The target was the UPF0145 protein lp_2083 from Lactobacillales, or possibly one domain of it.

Target sequence: MTQLLVTTTENIPGHPYEVIGEVFGLTTQSKNLVRNIGAGLKGLVGGEIKDYTKMLEESRDVAVNRLRDNASAMGADAVVMMRFDTGSISQDMQSVAAYGTAVRFITEDLTTDNA

The starting design was an 81-residue minibinder: SPRLVWFLVVLADGRLLLVVVLIRDSGVSYAIFPLDDPDRPESSGRLPARPDDSLDEIAERVREALAAAGIRDVEIRQVHN

The predicted pose of the binder on its target:
């Protein structure tokens, strides 16, 4: 089973491509849960700090997997120039976005016979 | 460098949408997500905007895109990151 490639770089060695469009993956979470775990003062001792780090890592993984699914639905072979951003949606909510360029691999140049 | 700009959209019936706008030298694109179910964008496309347009101008283009999709009478709030 092969996952659609997602990379932060512009080029994929050996794979010239054409751009299909921009693609996004999004997740949201409660600021109160994140804030309380990060503070460590009102929850379970020790375990909440590890849970906070794991929650952030999982949010990025979820966003990337959603981005990958959305790129696949567009017929993409890969996503290049992937980046993350965060948004403070409200006092109570924040979001993580993964975004990038969905591409389709193309056959190598056939114009070499015009010489 | 590309940058992402976020808008929160409040519909008259109380539903919330999150609009992400990707600004690149090559153009401006967007995606609209229901905030309570953001697995896939509800809509996406390009905005008739320039990369150097102000946030107010971009917000107005977002309002026009929403209206074209039948979503009117909305409050648009800029999200700060």
């Amino acid at each position: 089973m092969t996952q659609l490639l997602v990379t932060t770089t512009e080029n994929i060695p050996g794979h010239p491509y054409e751009v299909i469009g921009e693609v996004f993956g999004l997740t949201t979470q409660s600021k109160n849960l994140v804030r309380n775990i990060g503070a460590g003062l009102k929850g379970l001792v020790g375990g909440e700090i590890k849970d906070y780090t794991k929650m952030l890592e999982e949010s990025r993984d979820v966003a990337v997997n959603r981005l990958r699914d959305n790129a696949s639905a567009m017929g993409a072979d890969a996503v290049v120039m992937m980046r993350f951003d965060t948004g403070s949606i409200s006092q109570d909510m924040q979001s993580v976005a993964a975004y990038g360029t969905a591409v389709r691999f193309i056959t190598e140049d056939l114009t070499t016979d015009n010489a | 460098s590309p940058r992402l700009v976020w808008f929160l959209v409040v519909l008259a019936d109380g539903r919330l949408l999150l609009v992400v706008v990707l600004i690149r030298d090559s153009g401006v694109s967007y995606a609209i997500f229901p905030l309570d179910d953001p697995d896939r964008p509800e809509s996406s496309g390009r905005l008739p905007a320039r990369p150097d347009d102000s946030l107010d101008e971009i917000a107005e283009r977002v309002r026009e895109a929403l209206a074209a999709a039948g979503i009117r009478d909305v409050e648009i709030r800029q999200v700060h990151n």

The site lay mainly on the target's β-strands, where F24, L26, I89, A97 and Y99 offered hydrophobic surface among the polar E22, D85, S88, S95 and T101. A target helix contributed R66 and N70. Each mutant was made from the best binder so far, the current lead, and compared with it. All structures and binding effects were computed and would need confirmation by experiment.

## Mutant 1: L4K

L4, in the binder's first strand, rested against target D85 and Y99. Here L4K sharply lowered predicted binding. No reliable complex emerged, perhaps because burying a charge cost more than pairing with target D85 could repay.

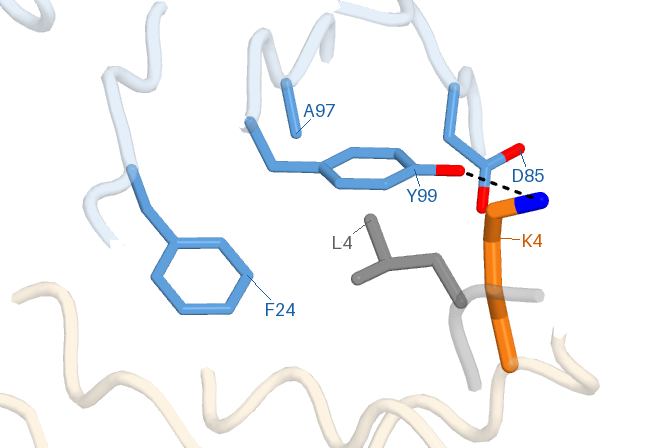
L4K is shown with the old side chain gray, the new one orange, and target F24, D85, A97 and Y99 blue. The close-ups each come from a single predicted structure, whose polar contacts are dashed; the text follows the consensus of the predictions, so the two can differ.

## Mutant 2: F33A

F33, in the binder's third strand, covered target F24 and L26. With F33A in place, the target was predicted to be engaged less well than by the current lead. Alanine only grazed target L26, which gained contact with binder V20 but lost binder W6 and L18. The ring probably helped hold this hydrophobic cluster together.

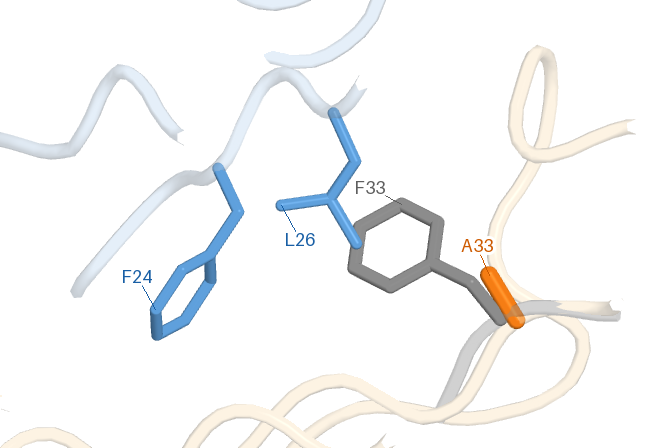
F33A is shown with target F24 and L26.

## Mutant 3: L4W and L18F

Binder L4 contacted target D85 and Y99, while L18, in the binder's second strand, met target L26 and I89. According to the structural model, L4W with L18F greatly decreased binding. The binder could not be placed reliably, suggesting that one or both rings were too bulky.

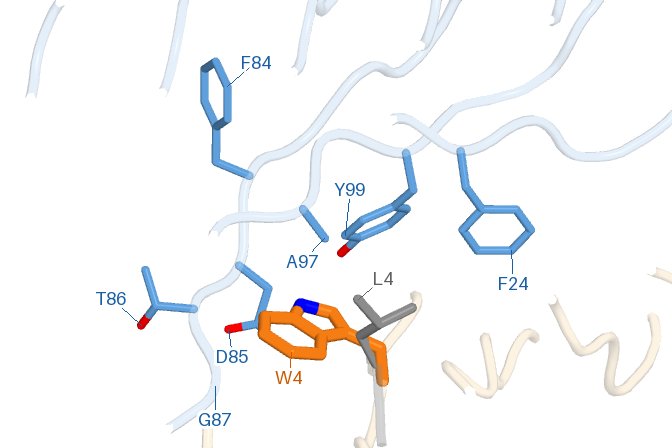
L4W is overlaid on the earlier design's pose, with target residues including F24, D85 and Y99.

## Mutant 4: H80S

H80, in a binder loop, only brushed target S88. H80S was flagged for a predicted affinity gain, and the mutant became the current lead. Serine formed a backbone-to-backbone hydrogen bond with target S88, so its smaller side chain may have let the main chains approach.

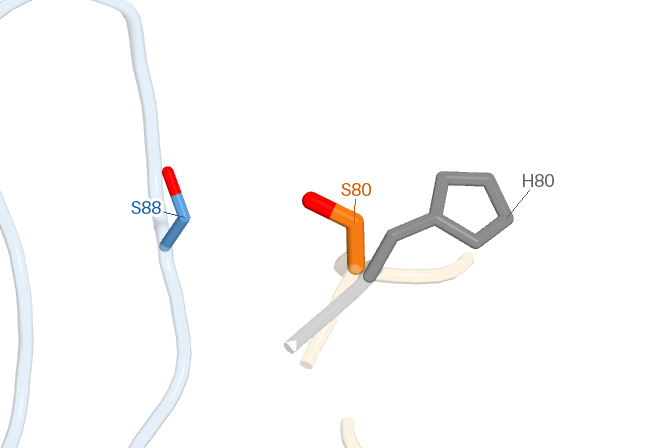
H80S is shown with target S88.

## Mutant 5: V20L and D39N

The binder's second-strand V20 touched target F24, and its loop residue D39 formed a salt bridge with target R66. Here V20L with D39N raised predicted binding, and both were carried forward. Leucine still met target F24, and asparagine hydrogen-bonded to target R66, although binder L35 lost target I89. The longer leucine may have filled space better, but this comparison could not apportion the gain.

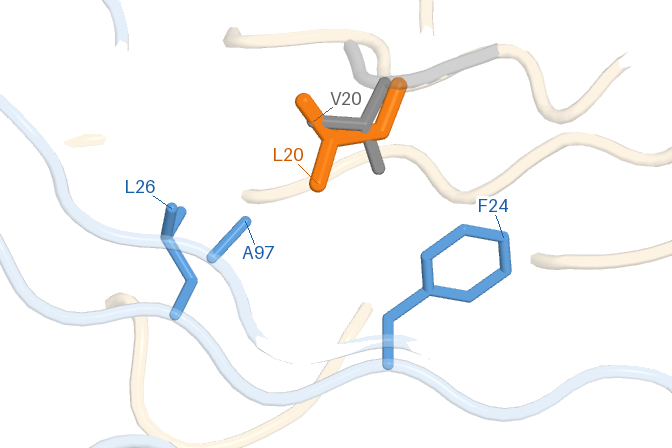
V20L is shown with target F24, L26 and A97.

## Mutant 6: Y30V

Y30, in the binder's third strand, scarcely reached target F24. With Y30V in place, the modelled target was engaged about as well as by the current lead, which was retained. Valine was equally peripheral. A new hydrogen bond from binder E42 to target N70 may have offset the contacts that binder P38 and N39 lost.

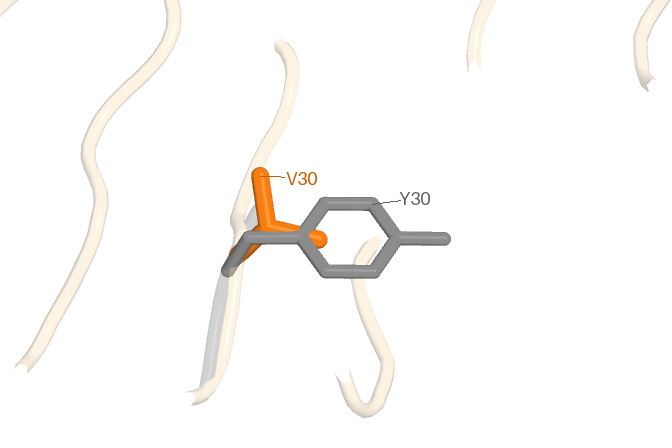
Y30V is shown, with no target residue close enough to draw.

## Mutant 7: W6F and R40G

W6, in the binder's first strand, spanned target L26, D85 through G87, I89, S95 and A97, hydrogen-bonding to D85. Binder loop residue R40 skimmed target N70 and A73. According to the structural model, W6F with R40G decreased binding severely, leaving no dependable pose. Phenylalanine lacks tryptophan's hydrogen-bond donor, and glycine can loosen a loop, so either could have contributed.

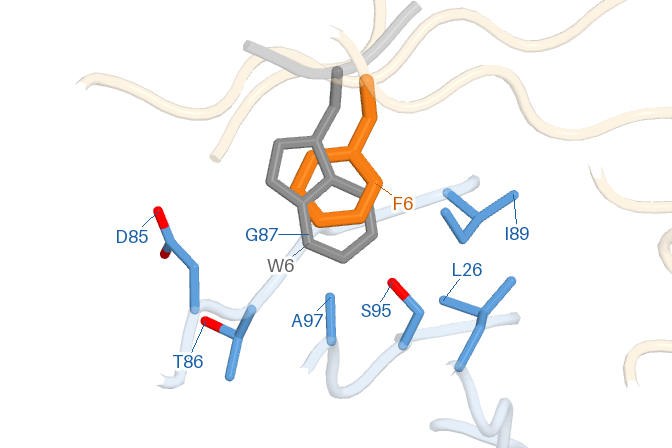
W6F is shown with target residues including L26, D85, I89 and S95.

## Mutant 8: A31G

A31, in the binder's third strand, sat against target F24. A31G was flagged for a predicted affinity loss. Glycine hardly touched the ring, suggesting that even a methyl group supplied useful packing; glycine may also have weakened the strand.

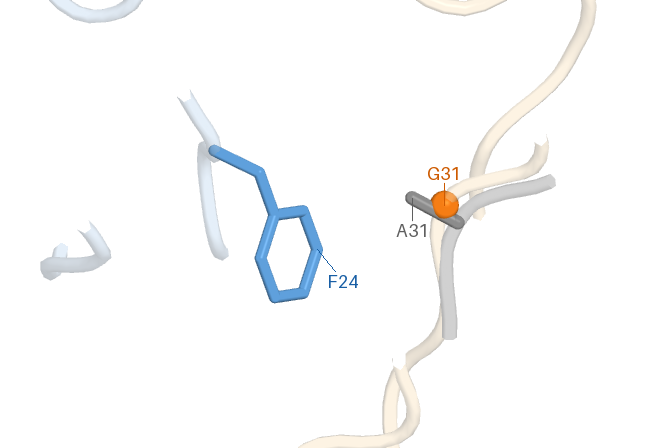
A31G is shown with target F24.

## Mutant 9: L4Y

In the current lead, binder L4 nestled against target F24, D85 and Y99. Here L4Y markedly lowered computed binding, and the bound arrangement was uncertain. Together with the lysine and tryptophan mutants, this suggested a preference for a compact, nonpolar side chain.

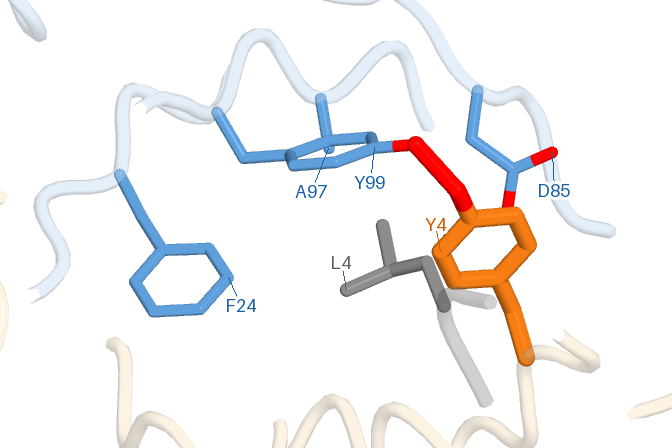
L4Y is shown with target F24, D85, A97 and Y99.

## Mutant 10: R24H and F33L

R24, in the binder's second strand, formed a salt bridge with target E22 and a hydrogen bond to target T101. Binder F33 covered target F24 and L26. With R24H and F33L in place, predicted engagement was far worse than with the current lead. Histidine touched target E22 but made neither polar interaction, while leucine met target L26 and T27 and missed F24. Both losses plausibly mattered.

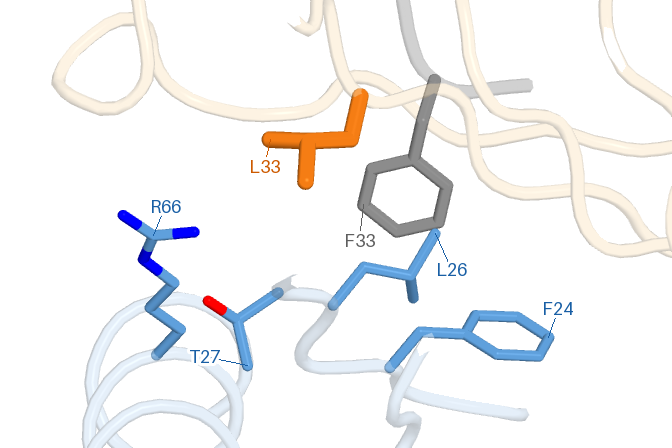
F33L is shown with target F24, L26, T27 and R66.

## Mutant 11: R24Y

This mutation replaced only the binder arginine linking target E22 and T101. According to the structural model, R24Y decreased binding. Tyrosine lay against target E22 without the salt bridge or the bond to target T101. Binder R46 paired with target E22 instead, apparently an incomplete substitute.

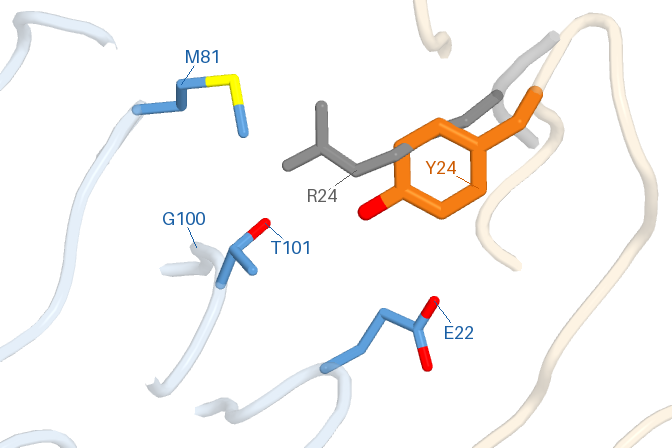
R24Y is shown with target E22, M81, G100 and T101.

## Mutant 12: L22M and R24Q

In the binder's second strand, L22 contacted target E22, F24 and Y99, and R24 bonded to target E22 and T101. L22M with R24Q was flagged for a large predicted affinity loss. Methionine kept leucine's partners, whereas glutamine made only a hydrogen bond to target E22, which again paired with binder R46. Losing arginine was a likely cause, though methionine's flexibility could also have been costly.

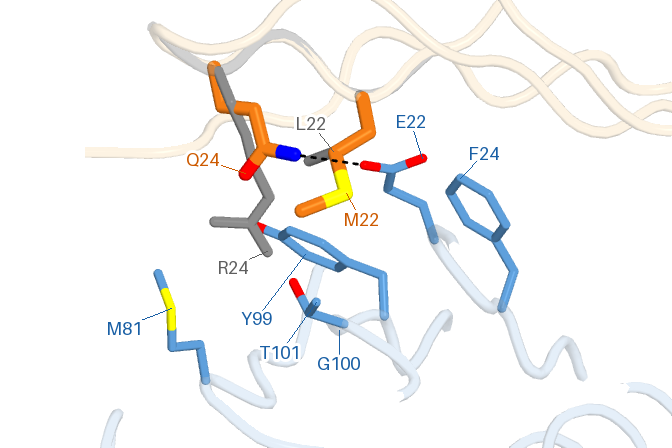
L22M and R24Q are shown with target residues including E22, F24, Y99 and T101.

## Mutant 13: P2V and A31N

Binder loop residue P2 grazed target Y99, and binder A31 abutted target F24. Here P2V with A31N strongly lowered predicted binding. Valine remained marginal, while asparagine kept target F24 and added a hydrogen bond to target E22. Other hydrogen bonds appeared, but binder L22 lost target F24. A larger, polar residue may have disturbed the hydrophobic packing, although an effect of removing proline could not be excluded.

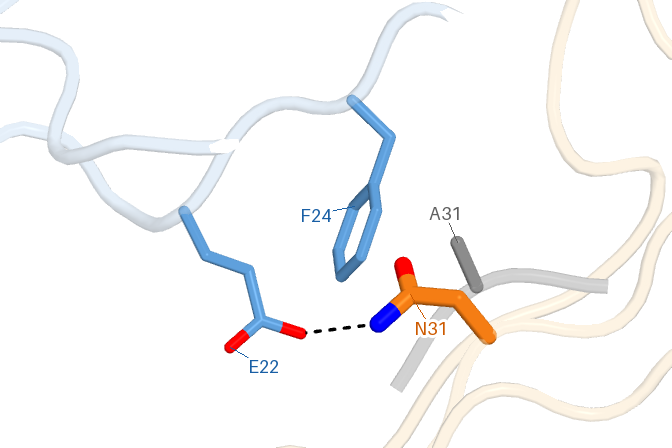
A31N is shown with target E22 and F24.

## Mutant 14: P38I

P38, in a binder loop, leaned on target L26. With P38I in place, the target was predicted to be engaged less well than by the current lead. Isoleucine kept that contact and added target T27 and T28, so the contacts did not explain the decline. Proline's rigidity may have helped shape the loop.

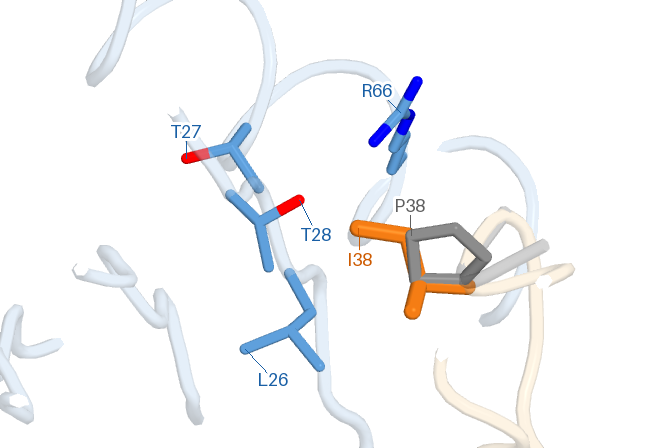
P38I is shown with target L26, T27, T28 and R66.

## Mutant 15: L8F and L20Y

The binder's first-strand L8 touched target I89, and its second-strand L20 touched target F24. According to the structural model, L8F with L20Y greatly decreased binding. No convincing complex was obtained, possibly because one or both rings crowded the interface.

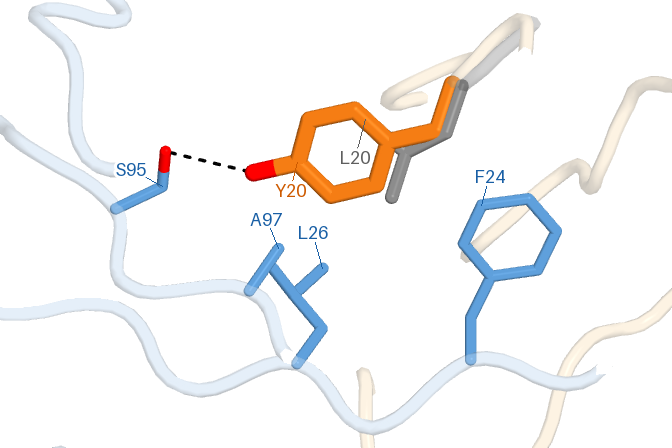
L20Y is shown with target F24, L26, S95 and A97.

## Mutant 16: W6H

Binder W6 lay across a broad target patch including L26, I89 and A97, and hydrogen-bonded to target D85. W6H was flagged for a predicted affinity gain and joined the current lead. Histidine hydrogen-bonded to target D85 and S95 while staying against T86 and G87. Binder L20 now reached target A97, binder L35 regained target I89, and binder N81 bonded to the backbone of target T86. The smaller, more polar ring probably suited its neighbours and let surrounding residues settle closer.

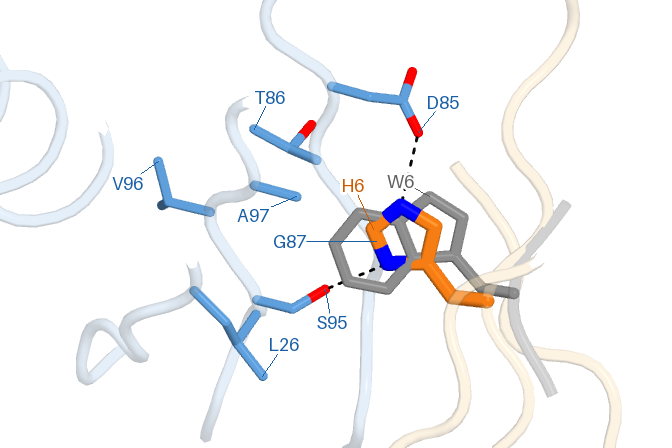
W6H is shown with target residues including D85, T86, G87 and S95.

## Mutant 17: L20V

Binder L20, now contacting target F24 and A97, was returned to the original valine. Here L20V lowered predicted binding steeply. Valine kept target F24 but fell short of A97. Leucine's extra reach therefore appeared important, at least with histidine at binder position 6.

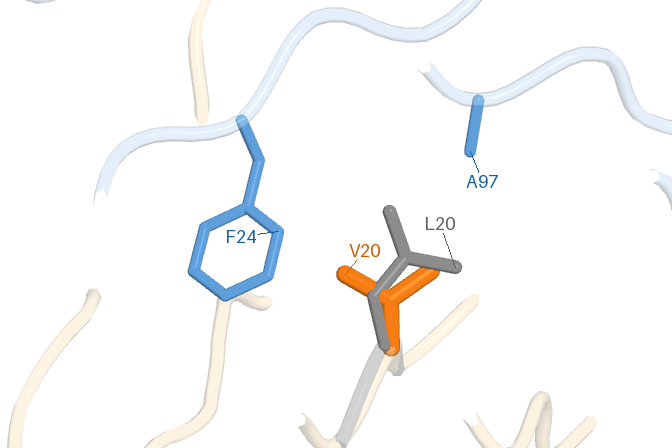
L20V is shown with target F24 and A97.

## The final design and the target's preferences

The best design was mutant 16, carrying W6H, V20L, D39N and H80S. It was predicted to bind far better than the starting design, with a confidently modelled interface.

Final sequence: SPRLVHFLVVLADGRLLLVLVLIRDSGVSYAIFPLDDPNRPESSGRLPARPDDSLDEIAERVREALAAAGIRDVEIRQVSN

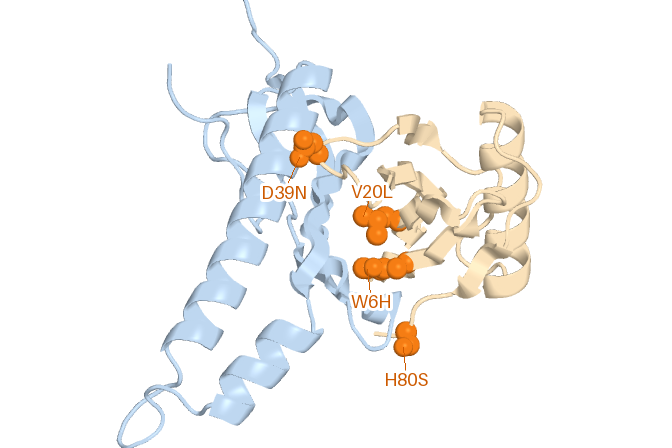
The final complex is shown with the target pale blue, the binder pale orange, and side chains that differ from the start as orange spheres.

The predictions favored a closely fitted hydrophobic face over target F24, L26, I89, A97 and Y99, built from binder leucines at 4, 8, 18, 20 and 22, a small alanine at 31 and phenylalanine at 33. Around it, they favored binder H6 for hydrogen bonds to target D85 and S95, and binder R24 for pairing with target E22 and T101. In the binder's loops, they preferred proline at 38 and a small serine at 80 beside the backbone of target S88; N39 was never assessed alone.

They disfavored lysine or an aromatic ring at binder position 4, shortening the side chains at 20, 31 or 33, and replacing R24. Rings at 8, 18 or 20, phenylalanine at 6 and asparagine at 31 also warranted caution, although each was tried only alongside another mutation.